# Editing a nanobody against a DUF1902 protein

The target is a DUF1902 domain-containing protein from Methylobacteriaceae.

Target sequence: MSHPITVRCGWDQAAGLYVVRDSEVPGLVGEAPTMQDLMCRLPGLIRDRLGLAPDAAIDVFIERVAR

Starting nanobody, numbered sequentially along the chain: QVQLVESGGGLVQAGDSLRLSCAASGRTDSIFAMAWFRQAPGKEREFVAAILWGFNVRYYADSVRGRFTISKDNAKNTVNLRMNSLKSEDTAIYYCAAFLSSDSSFESLARGVDYWGQGTQVTVSS

Backbone model:
Amino acid sequence: MSHPITVRCGWDQAAGLYVVRDSEVPGLVGEAPTMQDLMCRLPGLIRDRLGLAPDAAIDVFIERVAR
Amino acid sequence: QVQLVESGGGLVQAGDSLRLSCAASGRTDSIFAMAWFRQAPGKEREFVAAILWGFNVRYYADSVRGRFTISKDNAKNTVNLRMNSLKSEDTAIYYCAAFLSSDSSFESLARGVDYWGQGTQVTVSS
Repeated sequence: MSHPITVRCGWDQAAGLYVVRDSEVPGLVGEAPTMQDLMCRLPGLIRDRLGLAPDAAIDVFIERVAR
Repeated sequence: QVQLVESGGGLVQAGDSLRLSCAASGRTDSIFAMAWFRQAPGKEREFVAAILWGFNVRYYADSVRGRFTISKDNAKNTVNLRMNSLKSEDTAIYYCAAFLSSDSSFESLARGVDYWGQGTQVTVSS
């Protein structure tokens, strides 16, 4: 069974990075130079924060937000 | 050199279900993700769903939450999009996409796509 998770991402102009703006995962932070990189990093970050197994199935609902 | 072949598009009525498939062939060992995008008349191509190879994670645009499911058939290098509770707003050409690398810099997910399929039309009538 997968774990559904909403993550809102935006572009941080000052840092030149895509960042997690908000999520259903308390304290989730993440950033990367591209959205593809961020999407590759997010599964591990989410699993760590939620105490899930390294291979736990997750479904991530991505919303791009303006700033 | 990766070839992507979509199938399963068609004309359906609002509330119906439809299943799209995308088969990848060629040098598929470098694929790190496959995705579905769509383009409605007069709009830009937008992200729908993606599945990352080896990460056991699926990504969805919020607009399809709870209605669409992406899945992967590992034995056939095939990615499927099951679309339930279709709405007229889902009318679009649906494109399969493959990503070979995560190091592309882009302002949207579509600019990081390495290979596109030709697209399959989904039309949802009310």

All structures and binding effects described here are predicted by computation; none has been measured.

## 1. Y59P and F106Y

What happens when the binder takes Y59P in CDR2 and F106Y in CDR3?

Predicted binding is far weaker, so the starting design remains the parent sequence. Binder Tyr59 hydrogen-bonds to the backbone of target Met39 and lies against Met39, Val60 and Ile62, while binder Phe106 rests on target Met35 and Gln36. The candidate cannot be placed reliably on the target. Proline lacks tyrosine's reach and hydroxyl, a plausible cause, though F106Y may contribute.

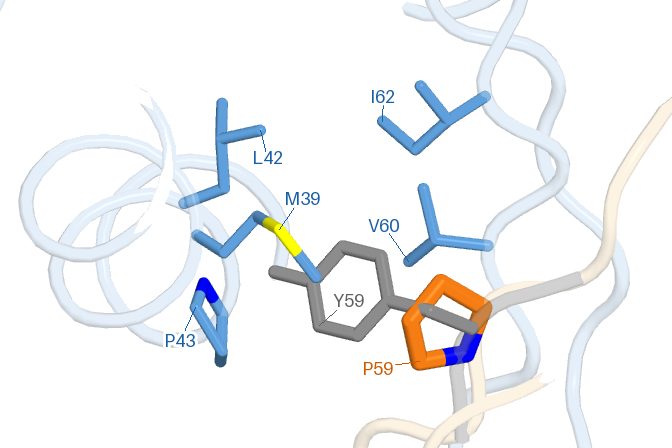
Y59P laid onto the parent's pose near target Met39, Val60 and Ile62, with the old side chain gray, the new one orange and target residues blue. The close-ups each come from a single predicted structure, whose polar contacts are dashed; only those that persist from model to model count as bonds in the text.

## 2. S101K and D103Y

How do S101K and D103Y, both in CDR3, fare?

The candidate scores about level with the parent sequence, which is kept. Lys101 loses the backbone hydrogen bond that Ser101 makes to target Gln36, and binder position 103 has no lasting contact either way. That bond seems dispensable here.

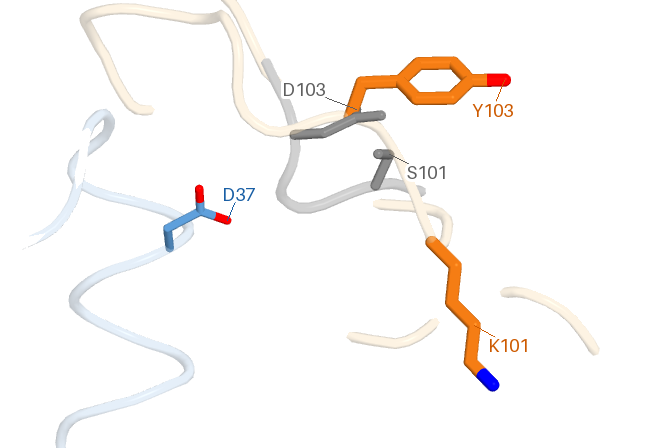
S101K and D103Y with target Asp37.

## 3. F32Y and V57R

What follows from F32Y in CDR1 and V57R in CDR2?

The calculation strongly disfavors the pair, and it is dropped. Binder Phe32 touches target Cys40, and binder Val57 sits against target Pro43 and Ile58. No dependable binding arrangement emerges after the edits. A long, charged arginine may fit valine's nonpolar site poorly, but its effect cannot be separated from that of F32Y.

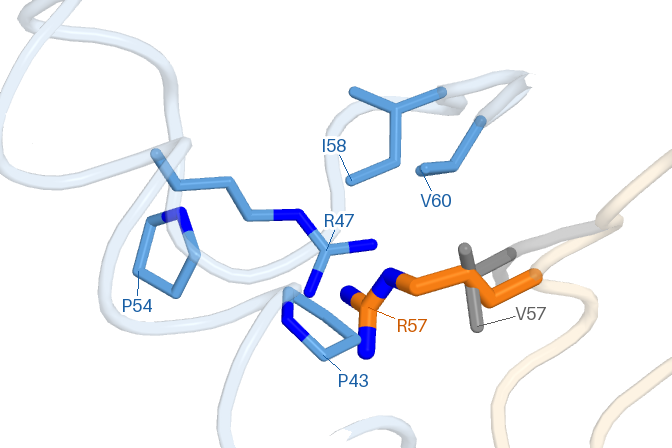
V57R laid onto the parent's pose near target Pro43, Arg47 and Ile58.

## 4. A33M

What does A33M in CDR1 do on its own?

This candidate is predicted to bind better and becomes the parent sequence. Binder Ala33 has no persistent contact, whereas Met33 reaches Met39 on a target helix. Binder Leu109 also gains contact with target Gln36. The flexible, nonpolar methionine probably fills space that alanine leaves empty.

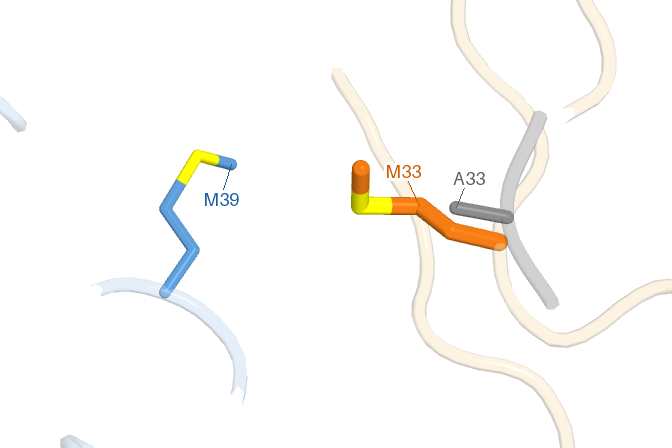
A33M with target Met39.

## 5. N56F and F99T

How does the calculation treat N56F in CDR2 with F99T in CDR3?

The pair scores below the parent sequence and is discarded. Binder Phe56 keeps the backbone pairing with target Ile58 but loses asparagine's hydrogen bonds to target Asp55 and Arg47. Binder Thr99 hydrogen-bonds to target Gln36, where phenylalanine provides packing. Elsewhere some contacts appear, but binder Leu109 leaves target Met35, Gln36 and Met39. The losses may outweigh the gains, with either edit responsible.

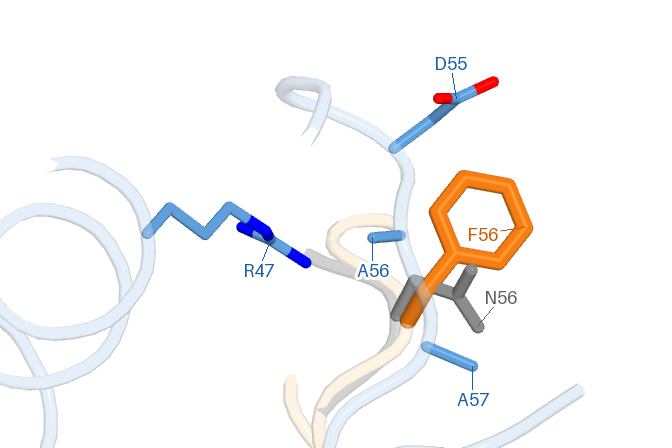
N56F with target Arg47, Asp55 and Ala57.

## 6. Y59Q and F106Q

What comes of exchanging two aromatic residues for glutamine, through Y59Q and F106Q?

The candidate is predicted to bind far worse, and the parent sequence stays. The edits remove binder Tyr59's ring from target Met39, Val60 and Ile62, and binder Phe106's ring from target Thr34, its current partner. The resulting complex is too uncertain to read. Glutamine can hydrogen-bond, but presumably cannot replace a broad aromatic surface.

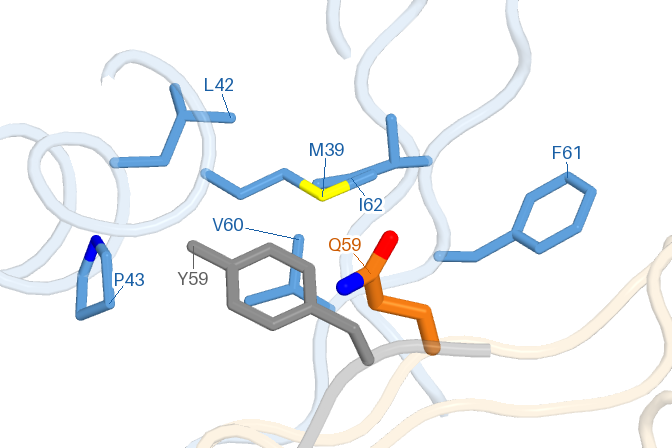
Y59Q with target Met39, Val60 and Ile62.

## 7. E107N

What is the effect of removing a CDR3 charge with E107N?

Predicted binding is essentially unchanged, and the edit is not adopted. Binder Glu107 only grazes target Tyr18, and Asn107 only grazes target Pro33. With so little contact, the charge appears to matter little.

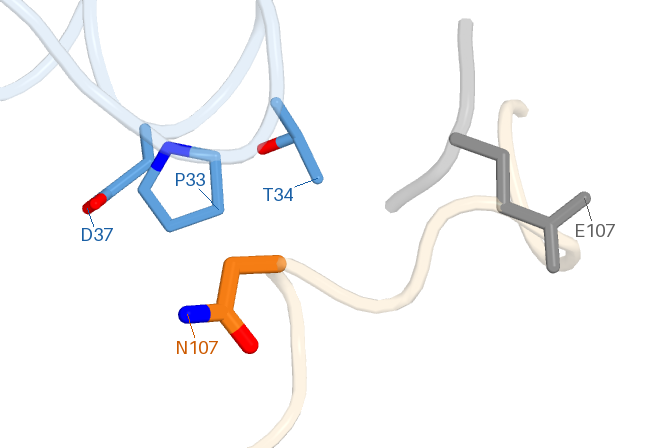
E107N near target Pro33, Thr34 and Asp37, with the parent laid onto the new pose.

## 8. S102L and E107N

What if E107N is accompanied by S102L, also in CDR3?

The calculation strongly favors this candidate, and both edits are carried forward. Binder Ser102 merely brushes target Asp37, but Leu102 lies against Asp37 and Cys40 and makes a backbone hydrogen bond to target Thr34. Binder Asn107 stays peripheral. Binder Met33 and Phe47 gain contacts with the helix, while binder Asn56 loses its bond to target Arg47. Since E107N alone changes little, S102L is the likely source of the gain, perhaps by seating the loop against the helix.

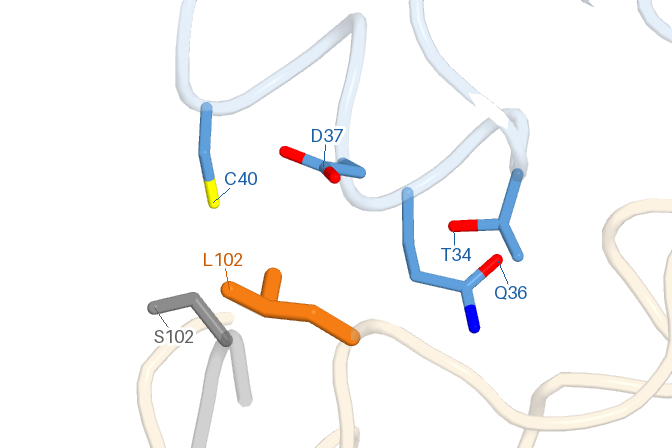
S102L near target Thr34, Asp37 and Cys40, with the parent laid onto the new pose.

## 9. L102S and A110S

Where do the CDR3 edits L102S and A110S leave the design?

It scores far below the parent sequence, so neither is kept. Ser102 holds none of leucine's contacts with target Thr34, Asp37 and Cys40, and binder Met33 and Ser101 lose target Gln36. Binder position 110 has no regular contact before or after, which points to the missing leucine as the main cause.

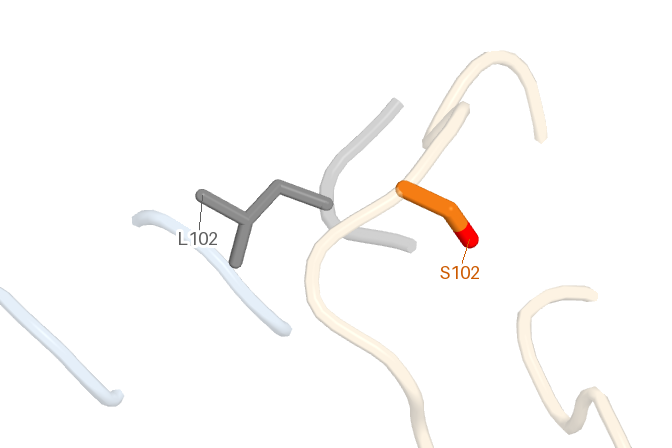
L102S with the parent laid onto the new pose and no target residue close enough to draw.

## 10. F55E and R111E

How does the binder respond to two glutamates, F55E in CDR2 and R111E in CDR3?

Predicted binding is stronger, giving a new parent sequence. Binder Phe55 meets target Arg47 through a backbone hydrogen bond, whereas Glu55 forms a salt bridge with it. Binder position 111 has no stable contact in either form, and binder Ser108 loses a bond to target Tyr18. The charge pair is the clearest explanation, although R111E could act indirectly.

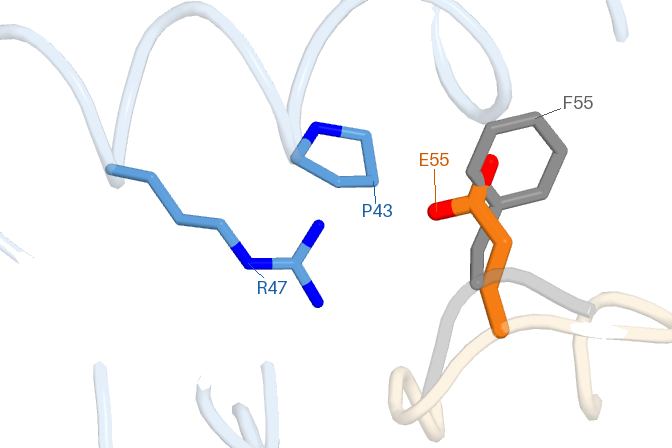
F55E with target Pro43 and Arg47.

## 11. F106I and G112Y

What results from F106I and G112Y in CDR3?

They are disfavored by the calculation and set aside. Binder Phe106 now rests on target Pro33 and Thr34, with a backbone hydrogen bond to Tyr18; Ile106 keeps none of this. Binder Tyr112 gains packing and a hydrogen bond at target Gln36, but binder Phe32 and Ser101 lose that same residue, and binder Leu102 loses its bond to Thr34. The new contact may come at the expense of existing ones.

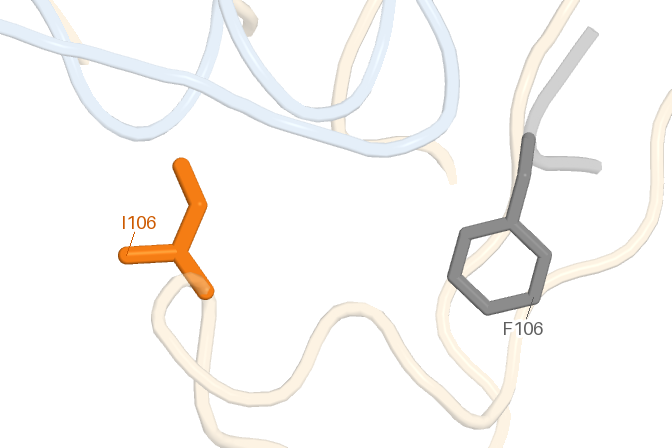
F106I with the parent laid onto the new pose and no target residue within drawing range.

## 12. V57L and Y59Q

How do the CDR2 edits V57L and Y59Q compare with the parent sequence?

They are predicted to bind far worse and are not retained. In the parent, binder Val57 touches target Pro43, and binder Tyr59 spans target Met39, Val60 and Ile62. The candidate has no trustworthy placement, as with both earlier replacements of Tyr59. That pattern implicates the tyrosine, though each case includes a second edit.

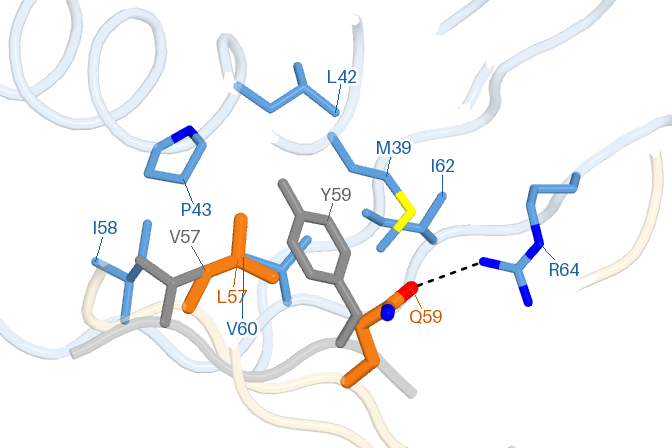
Y59Q and V57L with target Met39, Pro43, Val60 and Ile62.

## 13. L52R and D103Q

What do L52R in CDR2 and D103Q in CDR3 bring?

Predicted binding is weaker, and the parent sequence stands. Binder Leu52 contacts target Cys40 and Pro43, while Arg52 keeps only Cys40. Binder position 103 remains marginal. Despite small gains in CDR2, binder Phe32 and Met33 lose target Gln36, and binder Leu102 loses its bond to target Thr34. A charged group probably suits the nonpolar patch less well than leucine.

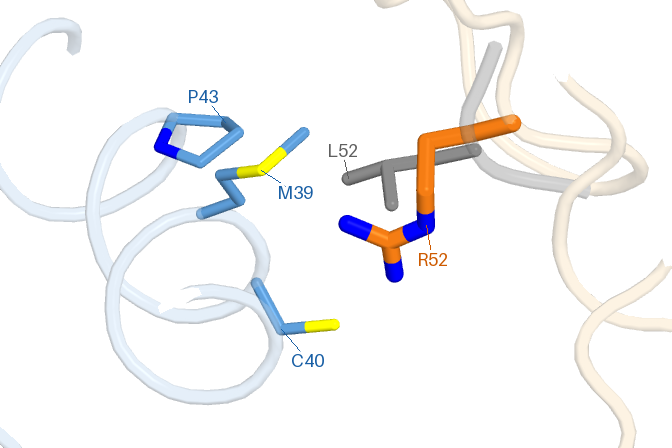
L52R with target Met39, Cys40 and Pro43.

## 14. S101T and L102F

What happens when S101T and L102F enlarge two CDR3 neighbours?

The candidate scores below the parent sequence and is dropped. Binder Thr101 loses serine's backbone hydrogen bond to target Gln36. Binder Phe102 keeps target Cys40 but gives up Asp37 and Thr34. Because candidate 2 loses the Gln36 bond at little cost, the rigid ring at 102 is the likelier problem.

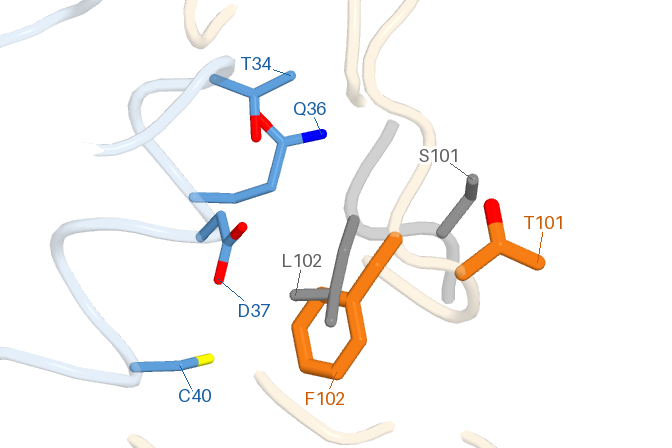
L102F and S101T with target Thr34, Gln36, Asp37 and Cys40.

## 15. N56P and L109F

How does N56P in CDR2 fare alongside L109F in CDR3?

The pair is favored by the calculation and enters the parent sequence. Binder Pro56 loses asparagine's bond to target Asp55 but keeps the contact with Ala57 and the backbone pairing with Ile58, which proline's carbonyl can supply. Binder Phe109 retains leucine's packing against target Met35 and Met39, drops Gln36, and adds backbone hydrogen bonds to target Tyr18 and Arg67. Meanwhile binder Phe106 loses its Tyr18 bond, and binder Leu52 loses target Cys40. Proline may stiffen CDR2 and phenylalanine may anchor CDR3, but their contributions are not separated.

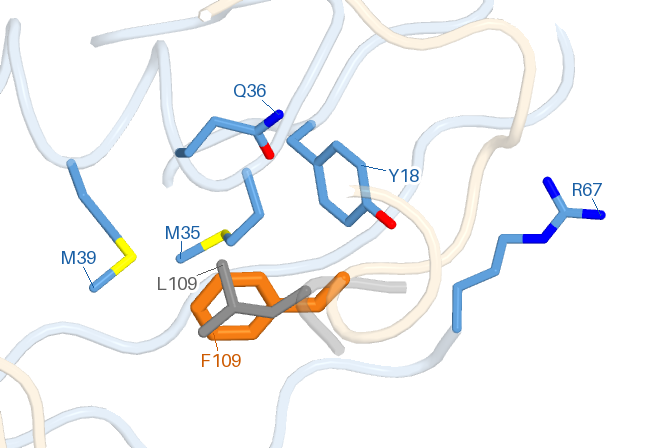
L109F with target Tyr18, Met35, Met39 and Arg67.

## 16. V57F and D103H

What is predicted for V57F in CDR2 with D103H in CDR3?

The candidate scores far below the parent sequence, which is retained. Binder Phe57 extends valine's contact with target Pro43 to Ile46, Ile58 and Val60, and binder His103 gains a backbone hydrogen bond to target Thr34. Binder Arg58 loses packing against target Asp59, but the contacts mostly increase and do not explain the result. One possibility is that the bulky ring strains the neighbouring strand pairing.

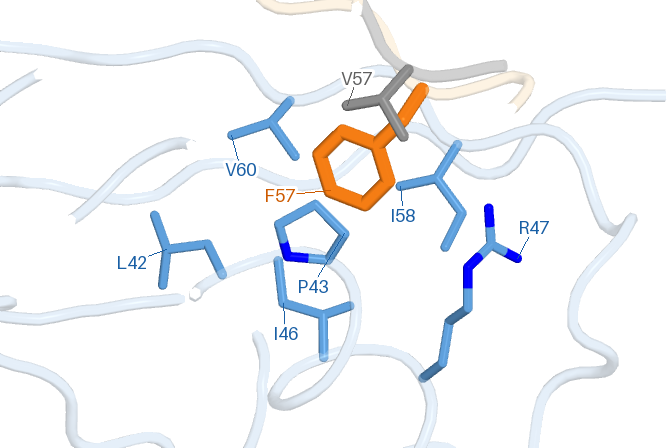
V57F with target Pro43, Ile46, Ile58 and Val60.

## 17. F109S

What does the single CDR3 edit F109S do?

Predicted binding becomes far weaker, so Phe109 stays. Binder Ser109 loses the packing against target Met35 and Met39 and the backbone bonds to Tyr18 and Arg67. Binder Ser101, Leu102 and Ser108 lose contacts too. This isolated edit suggests that a large nonpolar side chain at 109 holds much of the loop in place.

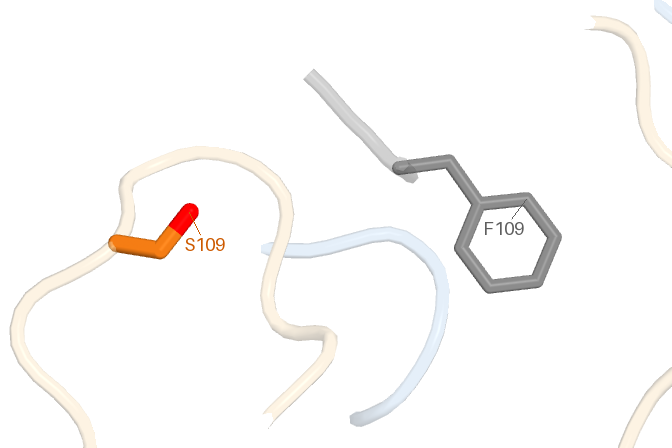
F109S with the parent laid onto the new pose and no target residue near enough to show.

## 18. P56Q and S101Q

How are P56Q in CDR2 and S101Q in CDR3 judged?

The calculation disfavors them, and neither is kept. Binder Gln56 preserves proline's contacts with target Ala57 and Ile58, and binder Gln101 preserves the backbone bond to target Gln36. The contacts therefore leave the decline unexplained.

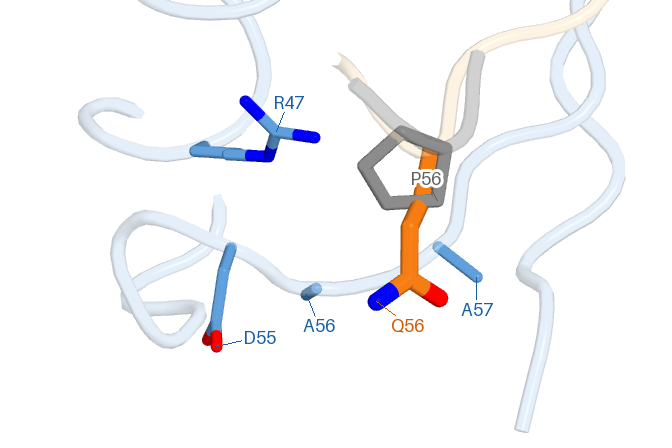
P56Q with target Arg47, Asp55 and Ala57.

## What this target wants from a binder

The best design is candidate 15, which carries A33M, F55E, N56P, S102L, E107N, L109F and R111E. It is predicted to bind far better than the starting nanobody, with a confidently modelled interface.

Final sequence: QVQLVESGGGLVQAGDSLRLSCAASGRTDSIFMMAWFRQAPGKEREFVAAILWGEPVRYYADSVRGRFTISKDNAKNTVNLRMNSLKSEDTAIYYCAAFLSLDSSFNSFAEGVDYWGQGTQVTVSS

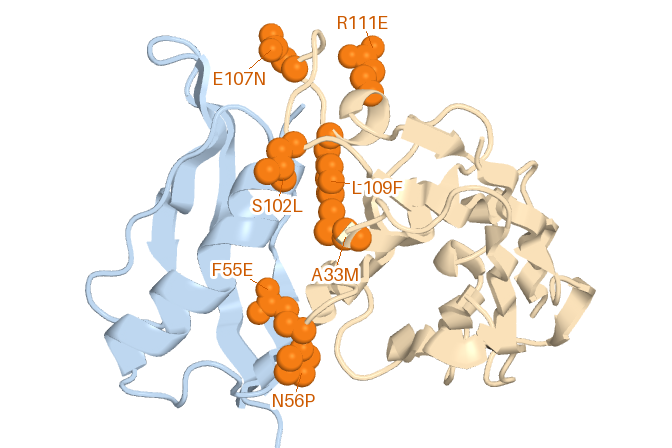
The final complex, with the target pale blue, the binder pale orange and side chains that differ from the start as orange spheres.

The predictions favor a binder that pairs with a target strand while covering the adjacent helix. Binder Pro56, Arg58, Tyr60 and Asp62 make backbone hydrogen bonds along target Ile58, Val60 and Ile62. Tyrosine at binder position 59 links strand and helix, with a compact valine nearby at 57. Salt bridges join binder Glu55 to target Arg47 and binder Arg58 to target Asp59.

On the helix, the predictions favor nonpolar side chains of suitable shape: methionine at binder position 33 against target Met39, leucine at 102 against target Asp37 and Cys40, and phenylalanine at 109 against target Met35 and Met39.

They disfavor serine at binder positions 102 and 109. On the less certain evidence of paired edits, they also disfavor replacing Tyr59 or Phe106, enlarging Val57, and placing arginine at 52 or phenylalanine at 102. Additional contacts alone do not ensure stronger predicted binding.